Engineer: What stands out on this target is an exposed tryptophan near the start of its chain, a broad aromatic surface on a strand. The target is a thioesterase from Roseibacillus, one of a class of enzymes that split thioester bonds, and the binder is a nanobody. Residues are numbered sequentially along each chain.

Target sequence: MAWSYRRQVTFPETDASGRVHFTSVLKWAEEAEHQFLAEKGIAVLTPEGGWPRVGVQCDYRLPFAFGDEFEVELVLAQMGRKSLRWSFRILNVSSDVAAEGEMTTVFVEQGEATEIPQAVRALLDE

Starting binder: EVQLVESGGGLVQPGGSLRLSCTTSTSISDFAILGWYRQAPGKQRELVASIFSLGGTSYADSMKGRFTISRDNARNTVFLEMNNLTTEDTAVYYCNAGRIVSFGIREDYWGQGTQVTVSS

Predicted structure:
Amino acid sequence: MAWSYRRQVTFPETDASGRVHFTSVLKWAEEAEHQFLAEKGIAVLTPEGGWPRVGVQCDYRLPFAFGDEFEVELVLAQMGRKSLRWSFRILNVSSDVAAEGEMTTVFVEQGEATEIPQAVRALLDE
Amino acid sequence: EVQLVESGGGLVQPGGSLRLSCTTSTSISDFAILGWYRQAPGKQRELVASIFSLGGTSYADSMKGRFTISRDNARNTVFLEMNNLTTEDTAVYYCNAGRIVSFGIREDYWGQGTQVTVSS
Repeated sequence: MAWSYRRQVTFPETDASGRVHFTSVLKWAEEAEHQFLAEKGIAVLTPEGGWPRVGVQCDYRLPFAFGDEFEVELVLAQMGRKSLRWSFRILNVSSDVAAEGEMTTVFVEQGEATEIPQAVRALLDE
Repeated sequence: EVQLVESGGGLVQPGGSLRLSCTTSTSISDFAILGWYRQAPGKQRELVASIFSLGGTSYADSMKGRFTISRDNARNTVFLEMNNLTTEDTAVYYCNAGRIVSFGIREDYWGQGTQVTVSS
């Protein structure tokens, strides 16, 4: 089941072409993931570790401009022993897929990739 | 100390609308997440909608298109506009504010709730 996150494009997310810079689109995918985790009560970063991103891919199809609304559909596609694979789609106001891709994060504790704690798994399954 | 006060609940007929308000005693810009939850009799509390510090929003699937969360930072107020209400929307609605504190832990603050009753 996809989790959905919406907001408007801000001016700093655009470049000299008047369009959103491609790196802003990747940041939207990460922003959505971070807000999803926050909503679940899962810390993104602690003194002991976090969820470093180890892989990203994104296909870009349609542009955005300043003031456009975007929607990120985020799915936890796979929960591995130490890793999470996320898939995302970024929709425009017409519900066209403007970009889509995947991200992989790894659970790290005290500098080492470790098994995702059962308590965290339970929160992700809700 | 953070206090959240809900208002705007009441009795409404099916198909009707209500606007809930939640006023905070501190600046709402200090919270990472603001949201509305609801709890119907005999059911678990469920998330209705969230609004995040960057202005983004998220809705539970069943509320998408009918409910709108918004905020007014100047008034320290979070709103929930509820349209096309049905008896299934009858519940106590709670305002929630989440702050990220030491070690990335989410600290939650809750209002006392406001009753919404959808009935003929």

How does the starting binder sit on that tryptophan?

Analyst: Two residues of the binder's CDR2 reach target Trp3. Phe52 lies against Trp3, Tyr5 and Gln35, while Ser58 hydrogen-bonds to Trp3 and to the backbone of Ser4. Nearby, binder Thr57 pairs backbone to backbone with target Arg6, Ser50 hydrogen-bonds to Glu39, and Leu54 rests on Glu31. Framework Lys64 forms a salt bridge with Glu71, though it also sits near the like-charged Arg6. On the other side of the site, CDR3 supplies Phe103, against target Pro47, and Arg106, which hydrogen-bonds to the backbone of Ala38 and Glu39. Every structure here, and every gain, loss or neutral result, is a computational estimate rather than a measurement, so whether any of these designs really binds is unknown.

Engineer: Start with CDR3. Gly104 only grazes target Ala43 and Leu45, and Ile105 has no steady contact. What does the variant G104T with I105T do?

Analyst: It is predicted to stabilize the complex, and it becomes the reference. Thr104 now reaches target Leu123, while Thr105 merely brushes Gly41. Around them, binder Ile33 gains contact with Glu39, and Phe103 gains a backbone pairing with Ala43 and contact with Val120. A likely reason is that Thr104 offers a small side chain where glycine has none, but the edits arrive together, so the credit stays shared.

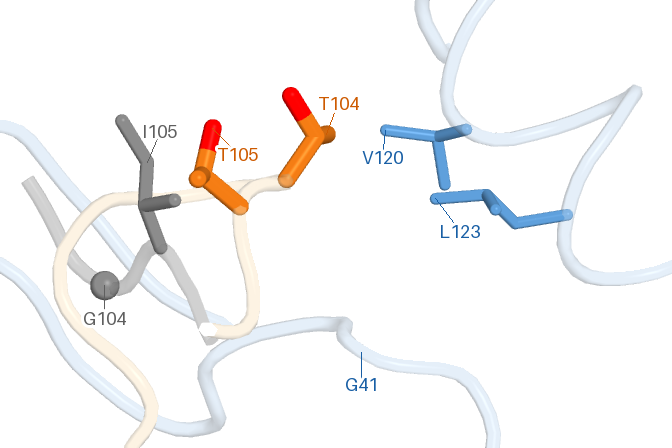
G104T and I105T in close-up, with the old side chains in gray, the new ones in orange and target residues Gly41, Val120 and Leu123 in blue. Dashes in these pictures mark polar contacts in a single prediction; the description keeps to bonds found in a majority of the models.

Engineer: Next, still in CDR3, S102R with T105L. That puts a long positive side chain near target Ala43 and a greasy one near Gly41.

Analyst: This variant is predicted to destabilize the complex, so the reference keeps Ser102 and Thr105. Arg102 touches Ala43 as lightly as serine does, and Leu105 makes the same slight contact with Gly41 as threonine. The contacts don't explain the loss, and nothing separates the two edits.

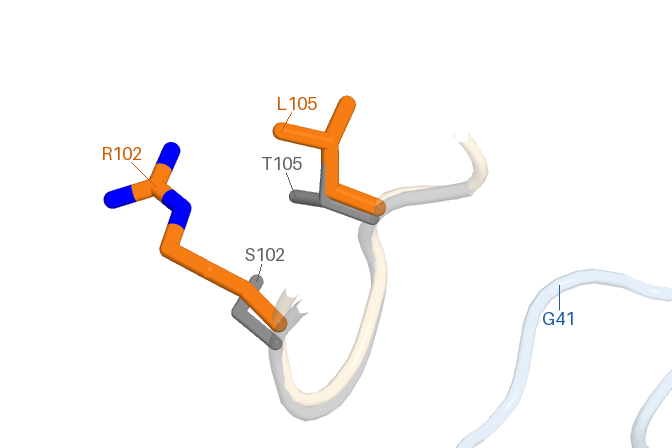
S102R and T105L in close-up, with target residue Gly41.

Engineer: What about one edit in each loop: F52Y in CDR2, adding a hydroxyl to the ring on Trp3, and F103V in CDR3, trimming a ring down to a small branched side chain?

Analyst: Together they are predicted to destabilize the complex, and the reference stands. Tyr52 keeps Phe52's contacts with Trp3, Tyr5 and Gln35, and adds a hydrogen bond to Glu39. Val103 keeps the backbone pairing with Ala43 and its place against Thr46, but loses Phe107 and Val120. Valine's smaller size probably accounts for those lost contacts. Whether that outweighs the new bond at position 52, or Tyr52 carries a cost of its own, can't be told from this pair.

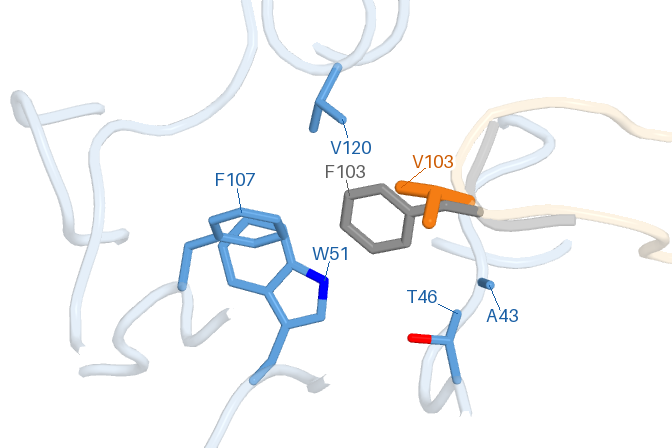
F103V in close-up, with target residues Ala43, Thr46, Trp51, Phe107 and Val120.

Engineer: Gly56 in CDR2 lightly touches target Tyr5, Arg6 and Arg7. With two arginines there, how does G56D fare?

Analyst: It is predicted to destabilize the complex strongly, so Gly56 stays in the reference. Opposite charges might be expected to attract here, yet the modelled position of Asp56 is too uncertain to show any pairing. The contacts give no clear cause.

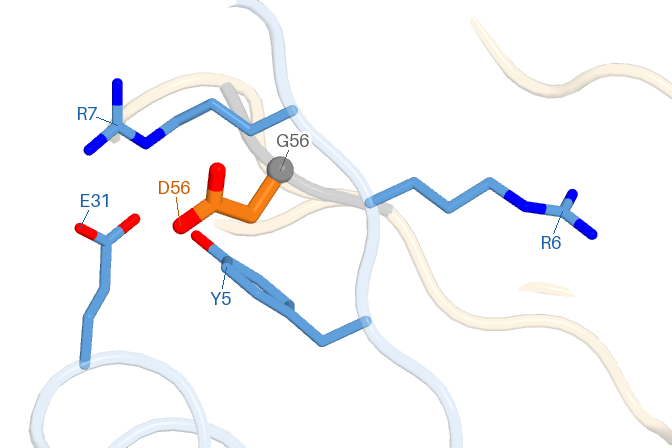
G56D laid onto the earlier design's pose, with target residues Tyr5, Arg6, Arg7 and Glu31.

Engineer: Back to CDR3, with F103L alone. It swaps the aromatic ring for a smaller, flexible hydrophobic side chain.

Analyst: The complex is predicted to be stabilized, and F103L joins the reference. Leu103 keeps everything Phe103 has: the backbone pairing with Ala43 and the contacts with Thr46, Phe107 and Val120. Neighboring Thr104 also gains contact with Ala119. Leucine is probably large enough to fill this greasy pocket without needing a ring.

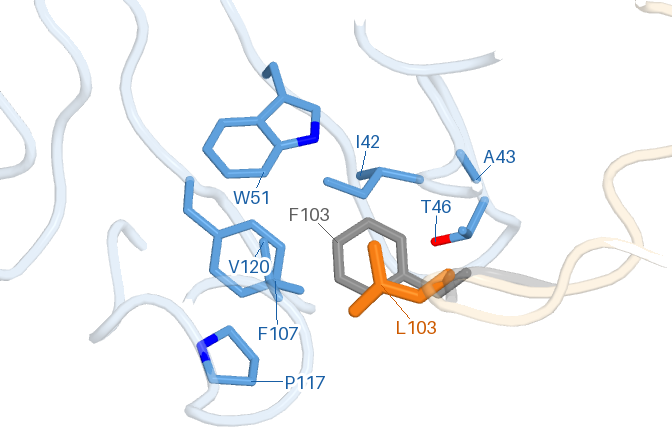
F103L in close-up, with target residues Ile42, Ala43, Thr46, Trp51, Phe107, Pro117 and Val120.

Engineer: Does the same exchange work in CDR2, as F52L?

Analyst: That edit is predicted to destabilize the complex strongly, and the reference is unchanged. Leu52 holds on to Gln35 but loses Trp3 and Tyr5. Several polar contacts appear elsewhere, including one from Ser50 to Gln35, while Ile100 leaves Ala38 and Leu103 leaves Thr46. The likely reason is that leucine lacks the flat aromatic face that phenylalanine offers to Trp3 and Tyr5.

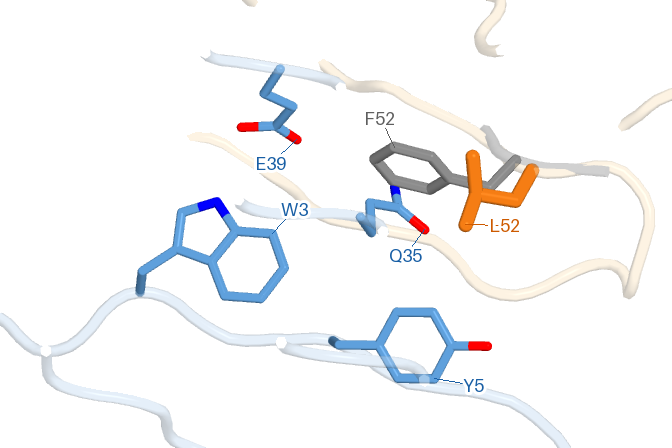
F52L in close-up, with target residues Trp3, Tyr5, Gln35 and Glu39.

Engineer: Ser50 hydrogen-bonds to target Glu39, an acid. What does S50R do?

Analyst: S50R is predicted to destabilize the complex strongly, so serine stays. Despite its positive charge, Arg50 only skims Glu39, and the hydrogen bond is gone. Ser58 also loses its hydrogen bond to Trp3. Arginine may simply be too large for a spot that serine fills.

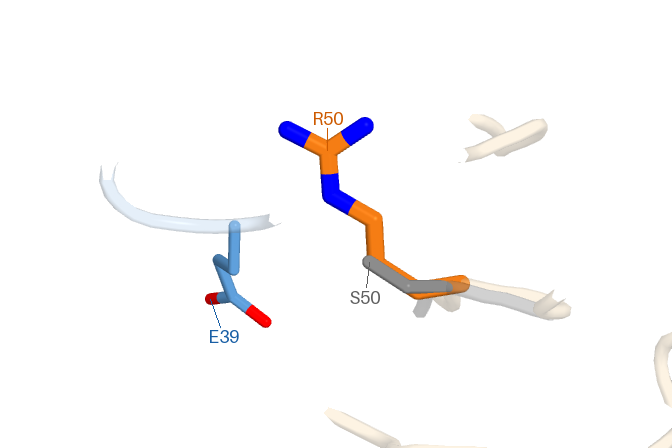
S50R in close-up, with target residue Glu39.

Engineer: Return to position 56 with G56S, a much smaller, uncharged side chain.

Analyst: Again the complex is predicted to be strongly destabilized, and the reference keeps its glycine. Here the contacts look richer: Ser56 hydrogen-bonds to Tyr5 and rests on Tyr5 and Arg7, and Asp61 reaches Met1. Added contacts therefore don't explain the result. One inference that fits both serine and aspartate is that this position tolerates no side chain.

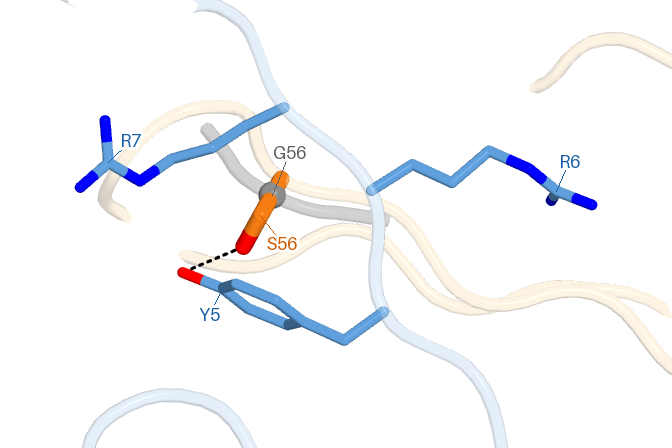
G56S in close-up, with target residues Tyr5, Arg6 and Arg7.

Engineer: Now two CDR2 edits, F52H and T57Q. Histidine keeps a ring but makes it smaller and more polar.

Analyst: The pair is predicted to destabilize the complex, and it isn't carried forward. His52 stays against Tyr5 and Gln35 but loses Trp3, while Gln57 preserves the backbone pairing with Arg6. Ser50 and Lys64 gain hydrogen bonds to Gln35 and Ser4, but Arg106 gives up its bond to the backbone of Glu39. Histidine's smaller, more polar ring is a plausible cause, though T57Q's share is unknown.

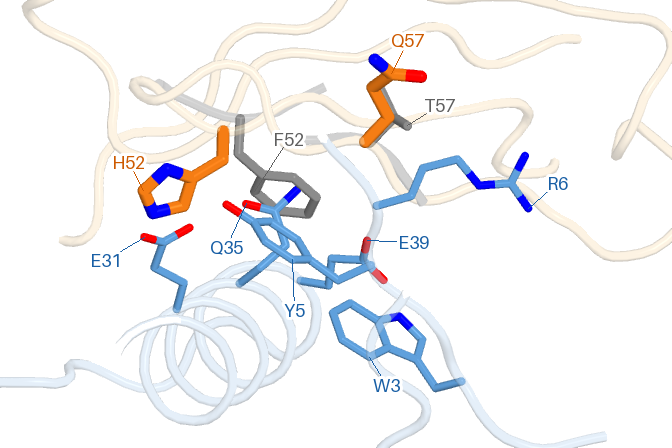
F52H and T57Q in close-up, with target residues Trp3, Tyr5, Arg6, Glu31, Gln35 and Glu39.

Engineer: In CDR3, Ile100 rests on target Ala38, Gly41 and Ala43. What happens with I100Q and L103W together?

Analyst: They are predicted to destabilize the complex, so Ile100 and Leu103 remain. Gln100 hydrogen-bonds to the backbone of Gly41 but leaves Ala38. Trp103 spreads over Gly49 and Gly50 and hydrogen-bonds to Glu109, yet loses Val120. Ile33 also leaves Ala38. Perhaps the new polar contacts don't repay the lost hydrophobic ones, but the two edits can't be told apart.

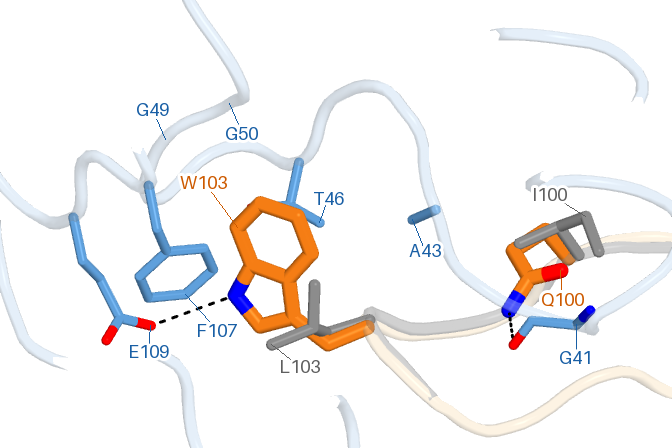
I100Q and L103W in close-up, with target residues Gly41, Ala43, Thr46, Gly49, Gly50, Phe107 and Glu109.

Engineer: Arg106 hydrogen-bonds to the backbone of target Glu39 and lies on Gly41. What does R106T do alone?

Analyst: It is predicted to destabilize the complex strongly, and arginine stays in the reference. Thr106 still lies on Gly41 but no longer bonds to the backbone of Glu39. Leu103 also leaves Thr46, while Phe52 gains contact with Glu39. Threonine is shorter and uncharged, which probably explains the missing bond beside this acidic residue.

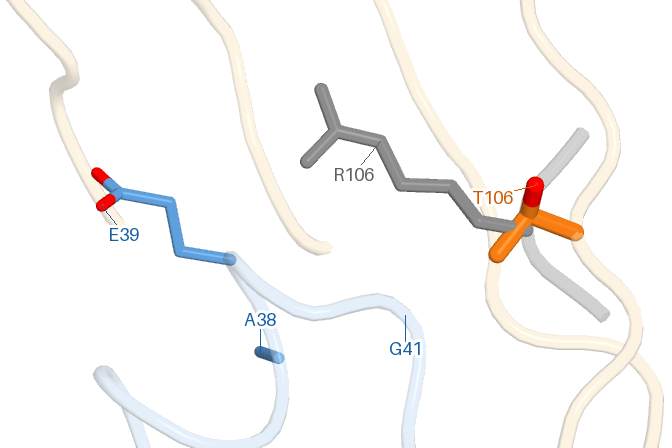
R106T in close-up, with target residues Ala38, Glu39 and Gly41.

Engineer: Then S50K, another positive side chain facing Glu39, but a slimmer one.

Analyst: The complex is predicted to be strongly destabilized, and Ser50 is retained. This time the charge does find its partner, as Lys50 forms a salt bridge with Glu39. Meanwhile Ser58 loses both its hydrogen bond to Trp3 and its contact with that ring. As with arginine, the side chain's length may disturb neighbors, at a cost the salt bridge doesn't cover.

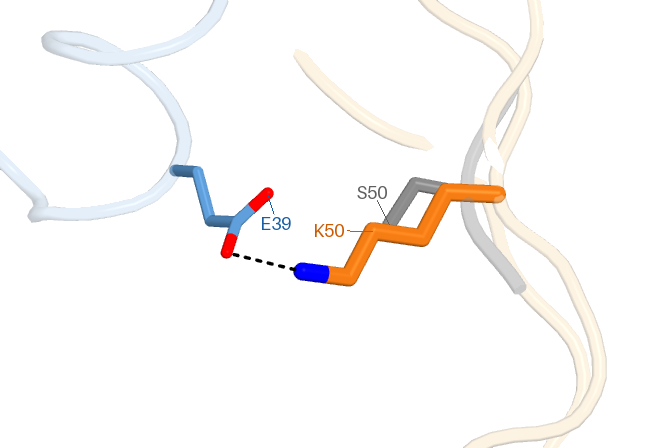
S50K in close-up, with target residue Glu39.

Engineer: Consider G56N with L103Y, one edit in each loop.

Analyst: This variant is predicted to destabilize the complex strongly and is set aside. Neither new side chain has a position certain enough to interpret, so the contacts can't explain the result. Asn56 follows the pattern of the other replacements for Gly56, but Tyr103's own effect stays hidden.

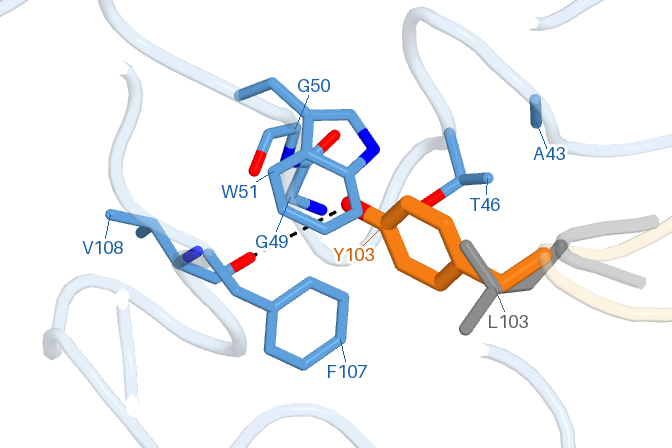
L103Y in close-up, with target residues Ala43, Thr46, Gly49, Gly50, Trp51, Phe107 and Val108.

Engineer: Leu54 in CDR2 rests on target Glu31, another acid. How does L54K do?

Analyst: It is predicted to leave the complex about as stable as before, so the reference keeps leucine. Lys54 stays against Glu31 and adds a salt bridge. Perhaps the gain in charge pairing is offset by the loss of a hydrophobic side chain.

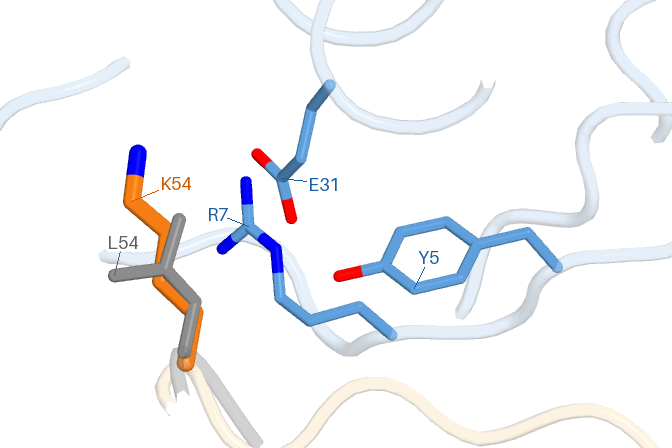
L54K in close-up, with target residues Tyr5, Arg7 and Glu31.

Engineer: And L54V with R106Y?

Analyst: The pair is predicted to destabilize the complex strongly, leaving the reference as it was. Val54 shifts from Glu31 to Gln35. Tyr106 keeps Gly41 but loses the bond to the backbone of Glu39, and Thr104 leaves both Ala119 and Leu123. Losing Arg106 is costly in R106T too, so it probably contributes here; Val54's part is unresolved.

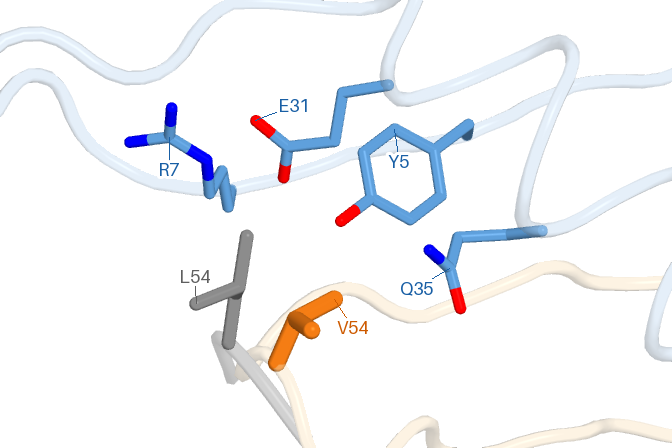
L54V in close-up, with target residues Tyr5, Arg7, Glu31 and Gln35.

Engineer: What about T104F with R106M, two bulkier hydrophobic choices in CDR3?

Analyst: They are predicted to destabilize the complex strongly, and neither is kept. Phe104 retains Val120 but loses Ala119 and Leu123. Met106 touches Ala38 and Gly41 without the bond to Glu39's backbone. Methionine can't replace arginine's polar, charged end, which is a likely part of the cost, but Phe104 isn't tested separately.

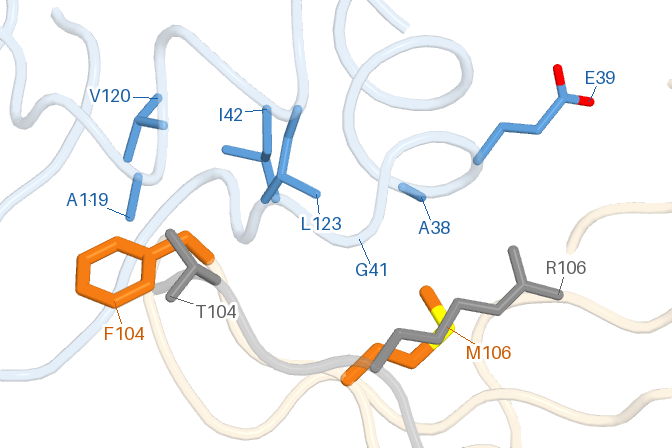
T104F and R106M in close-up, with target residues Ala38, Glu39, Gly41, Ile42, Ala119, Val120 and Leu123.

Engineer: One more question at position 56: G56P, which brings a rigid ring.

Analyst: That edit is predicted to destabilize the complex strongly, and Gly56 remains. Pro56 has no reliably modelled position, so its contacts say little. The result still fits the inference that only glycine suits this spot.

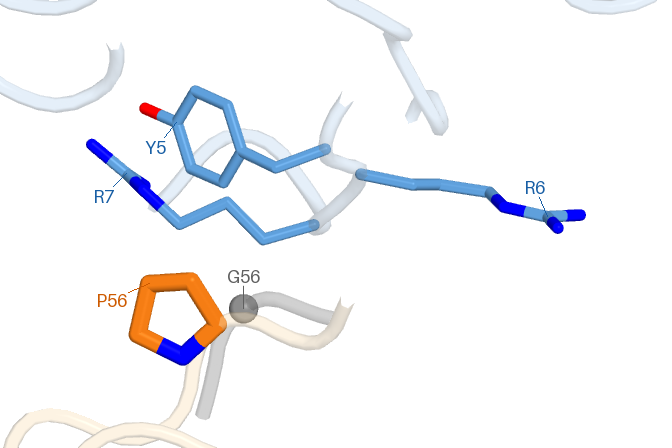
G56P in close-up, with target residues Tyr5, Arg6 and Arg7.

Engineer: Which design is the overall best, then?

Analyst: It is the reference set by F103L, carrying G104T, I105T and F103L. Relative to the starting binder, it is predicted to stabilize the complex strongly.

Best design: EVQLVESGGGLVQPGGSLRLSCTTSTSISDFAILGWYRQAPGKQRELVASIFSLGGTSYADSMKGRFTISRDNARNTVFLEMNNLTTEDTAVYYCNAGRIVSLTTREDYWGQGTQVTVSS

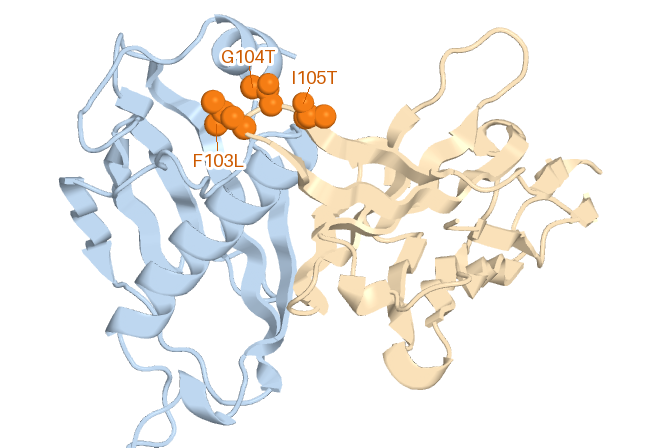
The whole final complex, with the target in pale blue, the binder in pale orange and the side chains that differ from the start as orange spheres.

Engineer: What does this target want from a binder?

Analyst: In CDR2, the predictions favor an aromatic, largely nonpolar side chain at position 52, facing Trp3, Tyr5 and Gln35. Leucine alone is costly there; tyrosine and histidine also lose, but only alongside other edits. Position 50 favors a small polar residue such as serine beside Glu39, and long positive side chains are best avoided even when they can form a salt bridge. Position 56 favors glycine: serine, aspartate and proline each fail alone, and asparagine fails in a pair. Position 54 is more tolerant, taking leucine or lysine against Glu31, with valine unresolved.

In CDR3, position 106 favors arginine, which bonds to the backbone of Glu39. Threonine alone is strongly unfavorable, and the pairs containing tyrosine or methionine fare no better. Position 103 favors a mid-sized hydrophobic residue against Thr46, Phe107 and Val120. Leucine improves on phenylalanine, while valine, tryptophan and tyrosine appear only in losing pairs. Threonine at 104 suits the patch of Ala119, Val120 and Leu123, and the bulkier phenylalanine is doubtful. Isoleucine at 100 covers Ala38, Gly41 and Ala43, with glutamine a less certain risk.

Some contacts in the best design are never tested by a change: Ile33 on Ala38 and Glu39, Ser58 on Trp3 and Ser4, and Lys64 with Glu71. Keeping them is the cautious choice. The broader lesson is that a new hydrogen bond or salt bridge is not enough by itself. The predictions favor edits that keep the aromatic contact with Trp3, the arginine bond at Glu39 and the hydrophobic cover around Val120 all in place.